Q: What is the target, and where does the binder sit?

A: It is an anti-sigma-factor antagonist from Actinobacillus delphinicola, or possibly one domain of it. The binder, a nanobody, sits where a strand runs beside a helical region. All structures and outcomes here come from computation, not from experiment.

Q: Here are the sequences, each numbered sequentially rather than by an antibody scheme.

Target: MQPSHPLCWDVITQDGNTHIYLNGELSRNTLMPLWDIYKKVEKEFFPPNPHIVWHFDKIVQLDSAGFALLCDFLHAGEQRGTQQIATCSPQFLTLADLFGLTSWMKGFLPATT

Starting nanobody: QVQLVESGGGLVQAGDSLRVSCAGSGFAFSYSSMGWFRQAPGKEREFVASINPYGSTLYADSVRGRFTISRDNAESMMYLQMNSLKPEDTAVYYCAARLSSSPDDVRLSRFYYWGQGTQVTVSS

Each variant is made from the incumbent, the best design so far, and compared with it. What does the binder substitution S101R do?

A: S101, in CDR3, pairs backbone to backbone with target W9, adds a side-chain hydrogen bond to that backbone and rests against the residue. The variant comes out far behind in the prediction, with no reliable pose. Arginine is probably too large for a position so close to the strand.

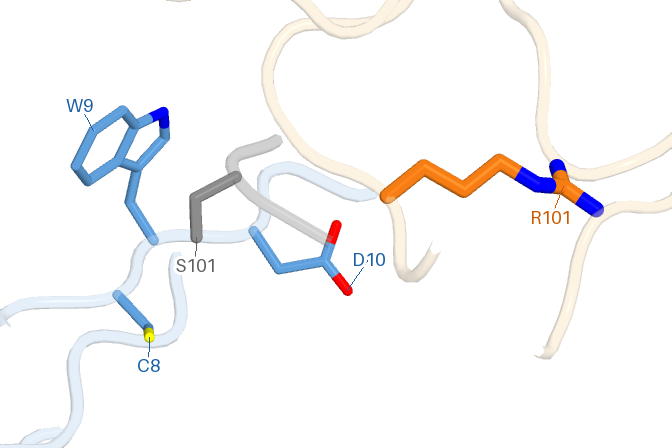
S101R overlaid on the incumbent's pose near target C8, W9 and D10, with the old side chain gray, the new one orange and target residues blue. Throughout, dashed lines are the polar contacts of just the one model drawn; the text goes by what most predictions agree on, which may be fewer bonds.

Q: And G26F together with S101R?

A: G26, in CDR1, only grazes target E44, while S101 holds target W9. This is a far poorer predicted binder, again without a credible placement. S101R alone does as much harm, so the effect of G26F cannot be read.

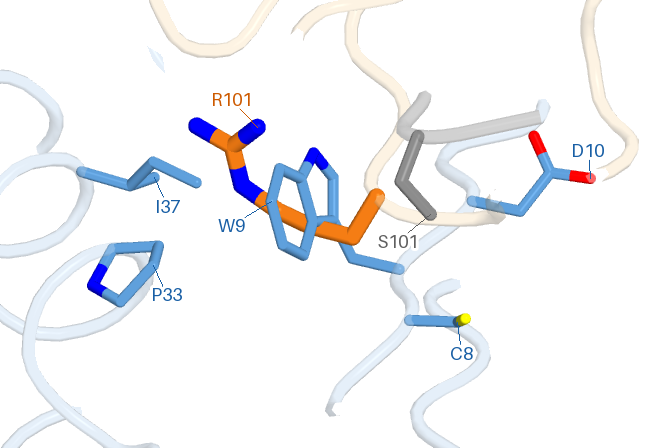
S101R overlaid on the incumbent's pose, with target C8, W9, D10, P33 and I37.

Q: What about F27Y?

A: F27, in CDR1, brushes target E44. The variant comes out about level in the prediction and is not kept. The tyrosine lies against target K40, a contact that seems to add little.

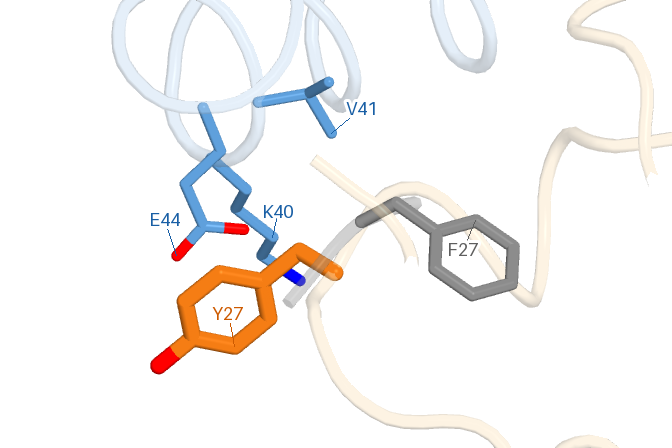
F27Y near target K40, V41 and E44, with the old binder overlaid on the new pose.

Q: How does Y31R fare?

A: Y31, in CDR1, nestles among target W9, P33, D36 and I37, hydrogen-bonding to D36 and, through its backbone, to W9. The variant underperforms in silico. Arginine keeps most of these contacts and forms a salt bridge with target D36, but charge apparently cannot replace the ring's fit on this largely nonpolar patch.

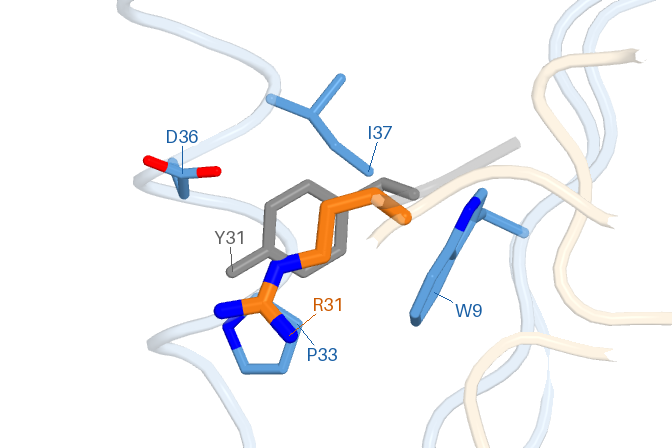
Y31R with target W9, P33, D36 and I37.

Q: What happens with Y54S and S101L?

A: Y54, in CDR2, hydrogen-bonds to the backbone of target L7 and leans on target W9, the partner of binder S101. The pair falls far behind in the prediction and yields no trustworthy pose. Crowding at 101 would fit the arginine results, though Y54S may contribute.

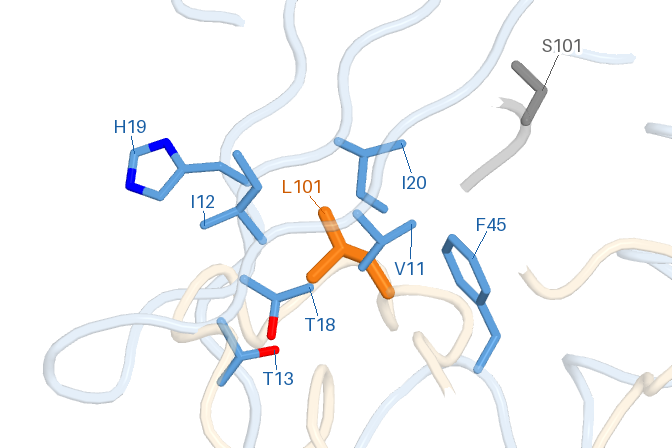
S101L overlaid on the incumbent's pose, with target V11, I12, T13, T18, H19, I20 and F45.

Q: And Y112R?

A: Y112, in CDR3, rests on target I12 and hydrogen-bonds to the backbone of target T13. The variant outperforms the starting design in silico and becomes the incumbent. The arginine only skims target V11, T13 and E44, so direct contacts do not explain the gain. Attraction to the acidic E44 is one possibility.

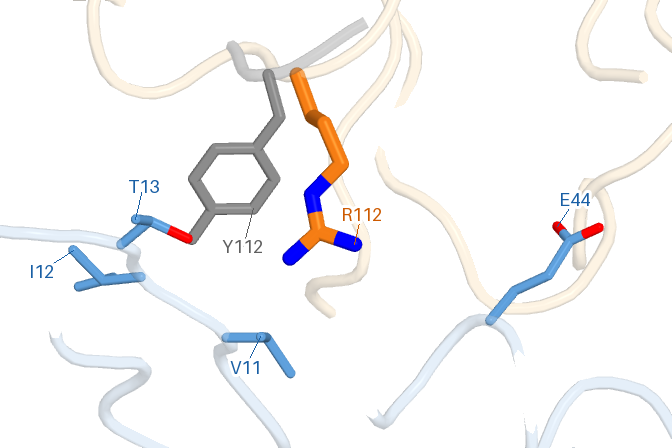
Y112R with target V11, I12, T13 and E44.

Q: With R112 carried forward, what do F27R and Y31F do?

A: F27 lightly touches target V41 and E44, and Y31 bonds to target D36 within its patch. The result is a poorer predicted binder. R27 meets target K40 and makes a backbone hydrogen bond to target E44, while F31 loses the D36 bond and the contact with target P33. The missing hydroxyl is a plausible cause, but neither substitution is isolated.

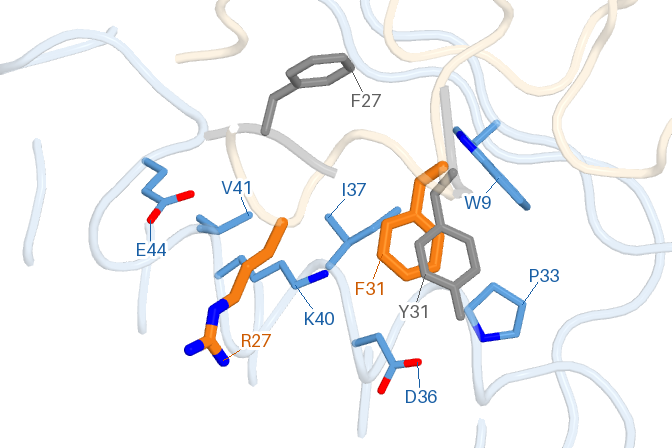
Y31F and F27R with target W9, P33, D36, I37, K40, V41 and E44.

Q: What about L108P?

A: L108, in CDR3, has no lasting contact with the target. The prediction is essentially unchanged, and the incumbent stays. Proline makes no steady contact either, and the loop appears to tolerate its rigidity.

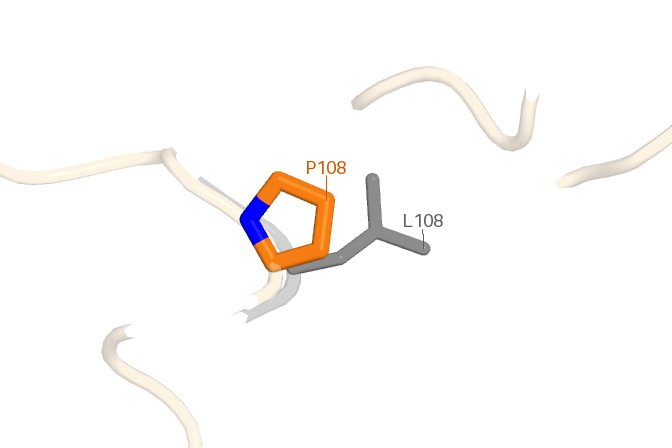
L108P, with no target residue near enough to draw.

Q: How does R110W compare?

A: R110, in CDR3, lies against target I12. The variant comes out behind in the prediction. Tryptophan touches the same residue, so the contacts leave the loss unexplained. Its bulk or the removal of positive charge could matter.

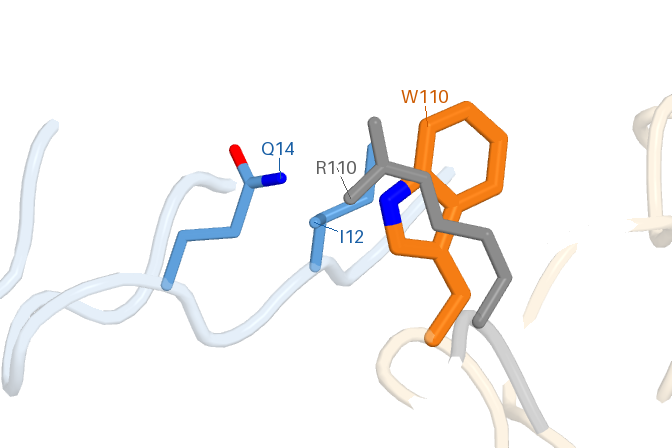
R110W with target I12 and Q14.

Q: And Y31V with R98I?

A: Y31 spans target W9, P33, D36 and I37, and R98, in CDR3, forms a salt bridge with target D10. This variant underperforms the incumbent in silico. Valine retains only target W9 and I37, isoleucine makes no stable contact, and binder R110 leaves target I12. Shorter reach at 31 and the lost charge pair could each be responsible.

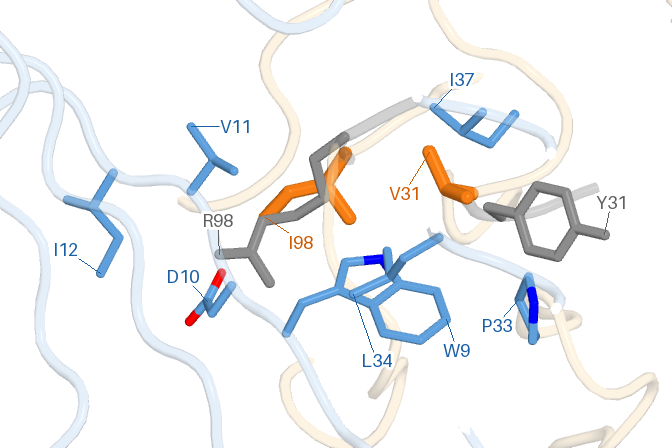
Y31V and R98I with target W9, D10, V11, I12, P33, L34 and I37.

Q: What comes of Y31F with D104G?

A: Y31 offers its hydroxyl to target D36, whereas D104, in CDR3, has no regular target partner. The variant is a much poorer predicted binder, and its pose shifts. F31 keeps target W9 and I37 but trades P33 and D36 for L34, Y38, V41 and F45. Binder Y54 gains target P33, while binder A28, L99 and R110 lose target V41, F45 and I12, respectively. G104 remains unengaged. Perhaps the ring slides toward greasier surface without its hydroxyl, though this pair alone cannot assign the cause.

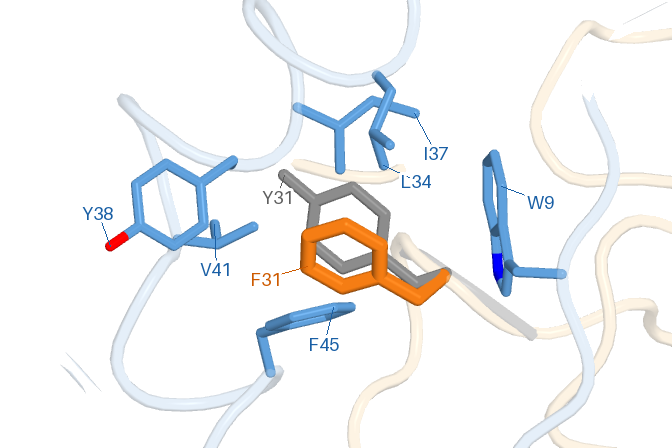
Y31F near target W9, L34, I37, Y38, V41 and F45, with the old binder overlaid on the new pose.

Q: What about G26A and R98S?

A: G26 grazes target E44, and R98 pairs with target D10. The variant underperforms by a wide margin in silico. Neither new residue holds a contact, and the binder moves: its F27 and L99 take over target V41 from A28, L99 gains a backbone bond to target W9 as Y31 loses one, and P53 leaves W9. Both variants lacking R98 do worse, suggesting that its salt bridge matters, but each carries another substitution.

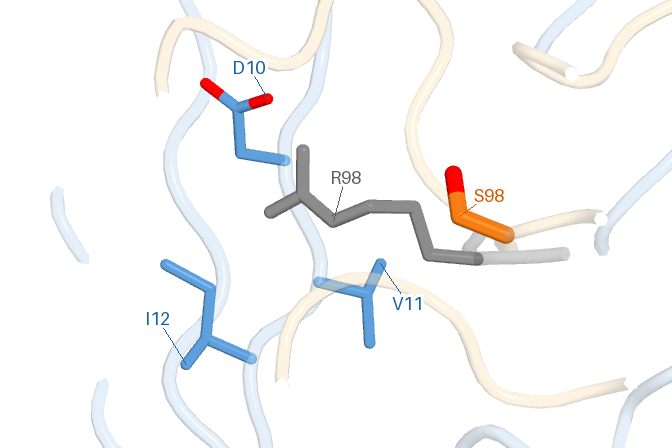
R98S with target D10, V11 and I12.

Q: And L99G with S100R?

A: In CDR3, L99 pairs with the backbone of target V11 and tucks against target V11, I37 and F45. S100 hydrogen-bonds to target D10 and the W9 backbone. The variant lands far behind in the prediction, with no dependable pose. Glycine removes a hydrophobic anchor and arginine may crowd the strand, so either could disrupt the pairing.

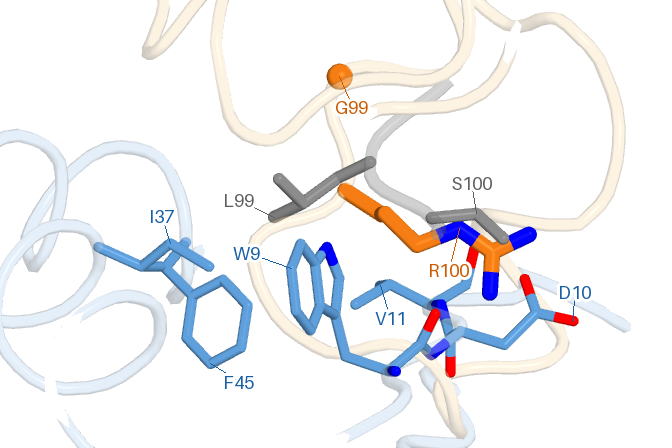
L99G and S100R overlaid on the incumbent's pose, with target W9, D10, V11, I37 and F45.

Q: What does R110H do?

A: R110 rests on target I12. This variant performs about the same in silico and is not adopted. Histidine keeps that contact, and binder D105 now sits near the like-charged target D10. Since histidine is mostly neutral, tryptophan's trouble here may be size more than charge.

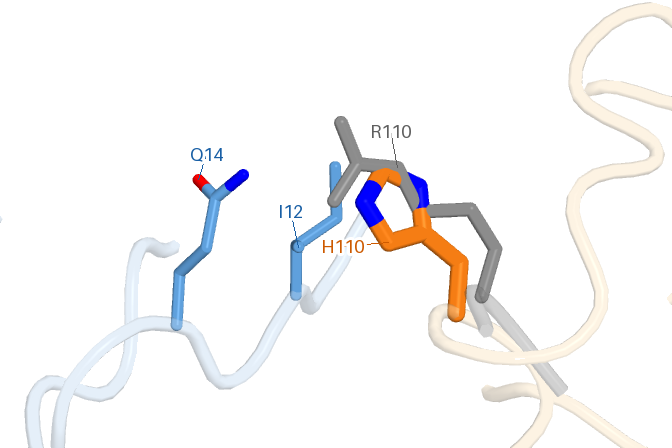
R110H with target I12 and Q14.

Q: And D104G alone?

A: D104 has no persistent target contact. The variant is a comparable predicted binder, so the incumbent stands. Glycine also stays clear of the target. This points to Y31F, alone or in combination, as the source of the earlier pair's large loss.

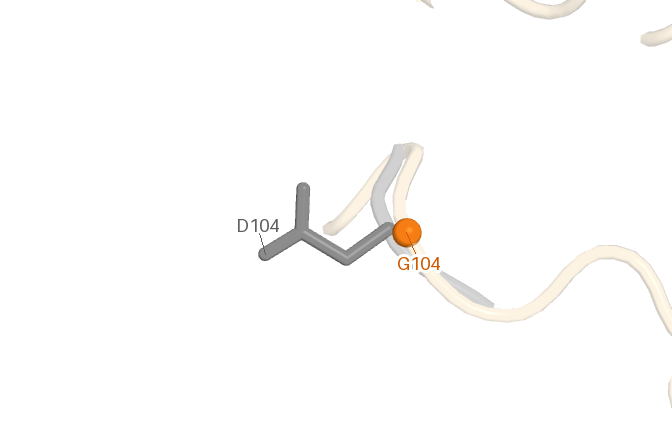
D104G, with no target residue within drawing range.

Q: How do N52S and Y54F fare?

A: N52, in CDR2, makes no steady contact, while Y54 touches target W9 and bonds to the backbone of target L7. The variant comes out ahead in the prediction, and both substitutions enter the incumbent. S52 stays unengaged, and F54 keeps W9 without the L7 bond. Binder A28 gains target E44, binder S101 gains target C8, and binder P53 loses target W9. A subtle reseating may explain the gain, but neither substitution can be credited alone.

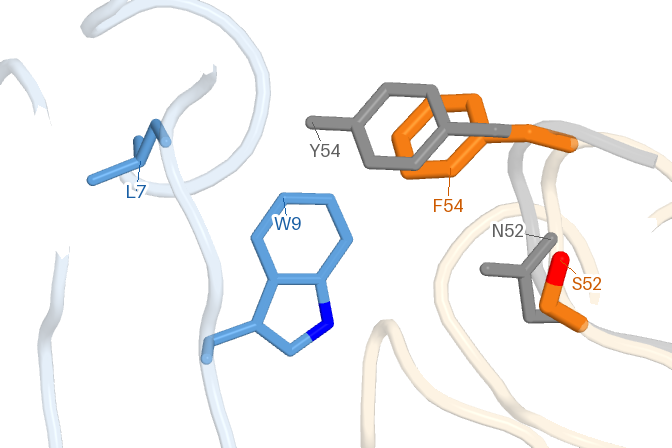
Y54F and N52S with target L7 and W9.

Q: What about Y31W and Y113R on that incumbent?

A: Y31 occupies its patch around target W9 and D36, and Y113, in CDR3, touches and hydrogen-bonds to target E44. The variant is a poorer predicted binder. W31 reproduces the tyrosine's contacts, and R113 forms a salt bridge with E44. However, binder A28 loses its packing on E44, and binder R112 loses the salt bridge it makes there in the incumbent. The neighboring arginines may compete, although tryptophan's bulk cannot be excluded.

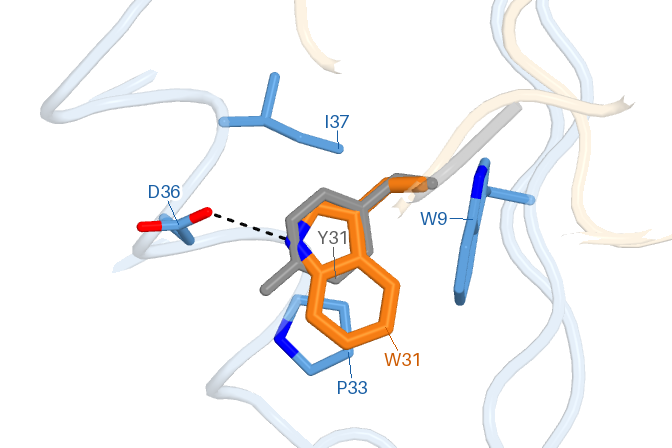
Y31W with target W9, P33, D36 and I37.

Q: Which design is best overall?

A: The one carrying N52S, Y54F and Y112R. It is a far better predicted binder than the start, with a confidently modelled interface.

Final nanobody: QVQLVESGGGLVQAGDSLRVSCAGSGFAFSYSSMGWFRQAPGKEREFVASISPFGSTLYADSVRGRFTISRDNAESMMYLQMNSLKPEDTAVYYCAARLSSSPDDVRLSRFRYWGQGTQVTVSS

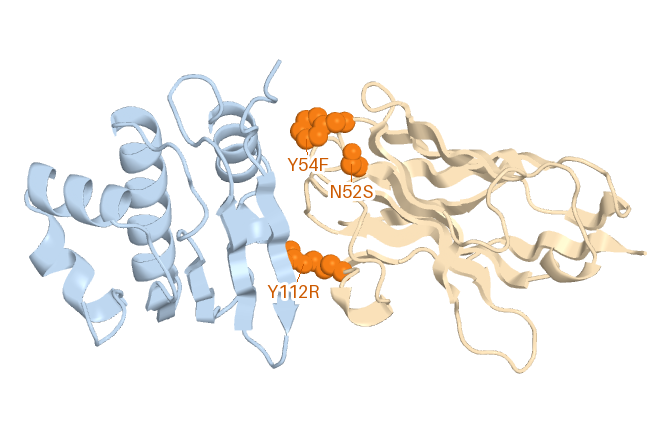
The final complex, with the target pale blue, the binder pale orange and the side chains from N52S, Y54F and Y112R as orange spheres.

Q: What does this target want from a binder?

A: The predictions favor a CDR3 that pairs with the target's strand at W9 and V11. Binder L99 supplies a hydrophobic side chain toward target V11, I37 and F45, the small, polar S100 and S101 bond to the strand, and R98 balances target D10.

They also favor tyrosine at binder position 31, with a ring for target W9, P33 and I37 and a hydroxyl for D36. Binder F54, accompanied by S52, adds aromatic contact with target W9. Target E44 is held by binder R112, Y113 and A28, and the backbone of binder G26 bonds to target K43. Against target I12, arginine or histidine serves at binder position 110.

The predictions argue against bulk at binder position 101, tryptophan at 110 and replacing Y31. Less certainly, because the substitutions come in pairs, they discourage giving up R98, L99 or S100, or placing another arginine at 113.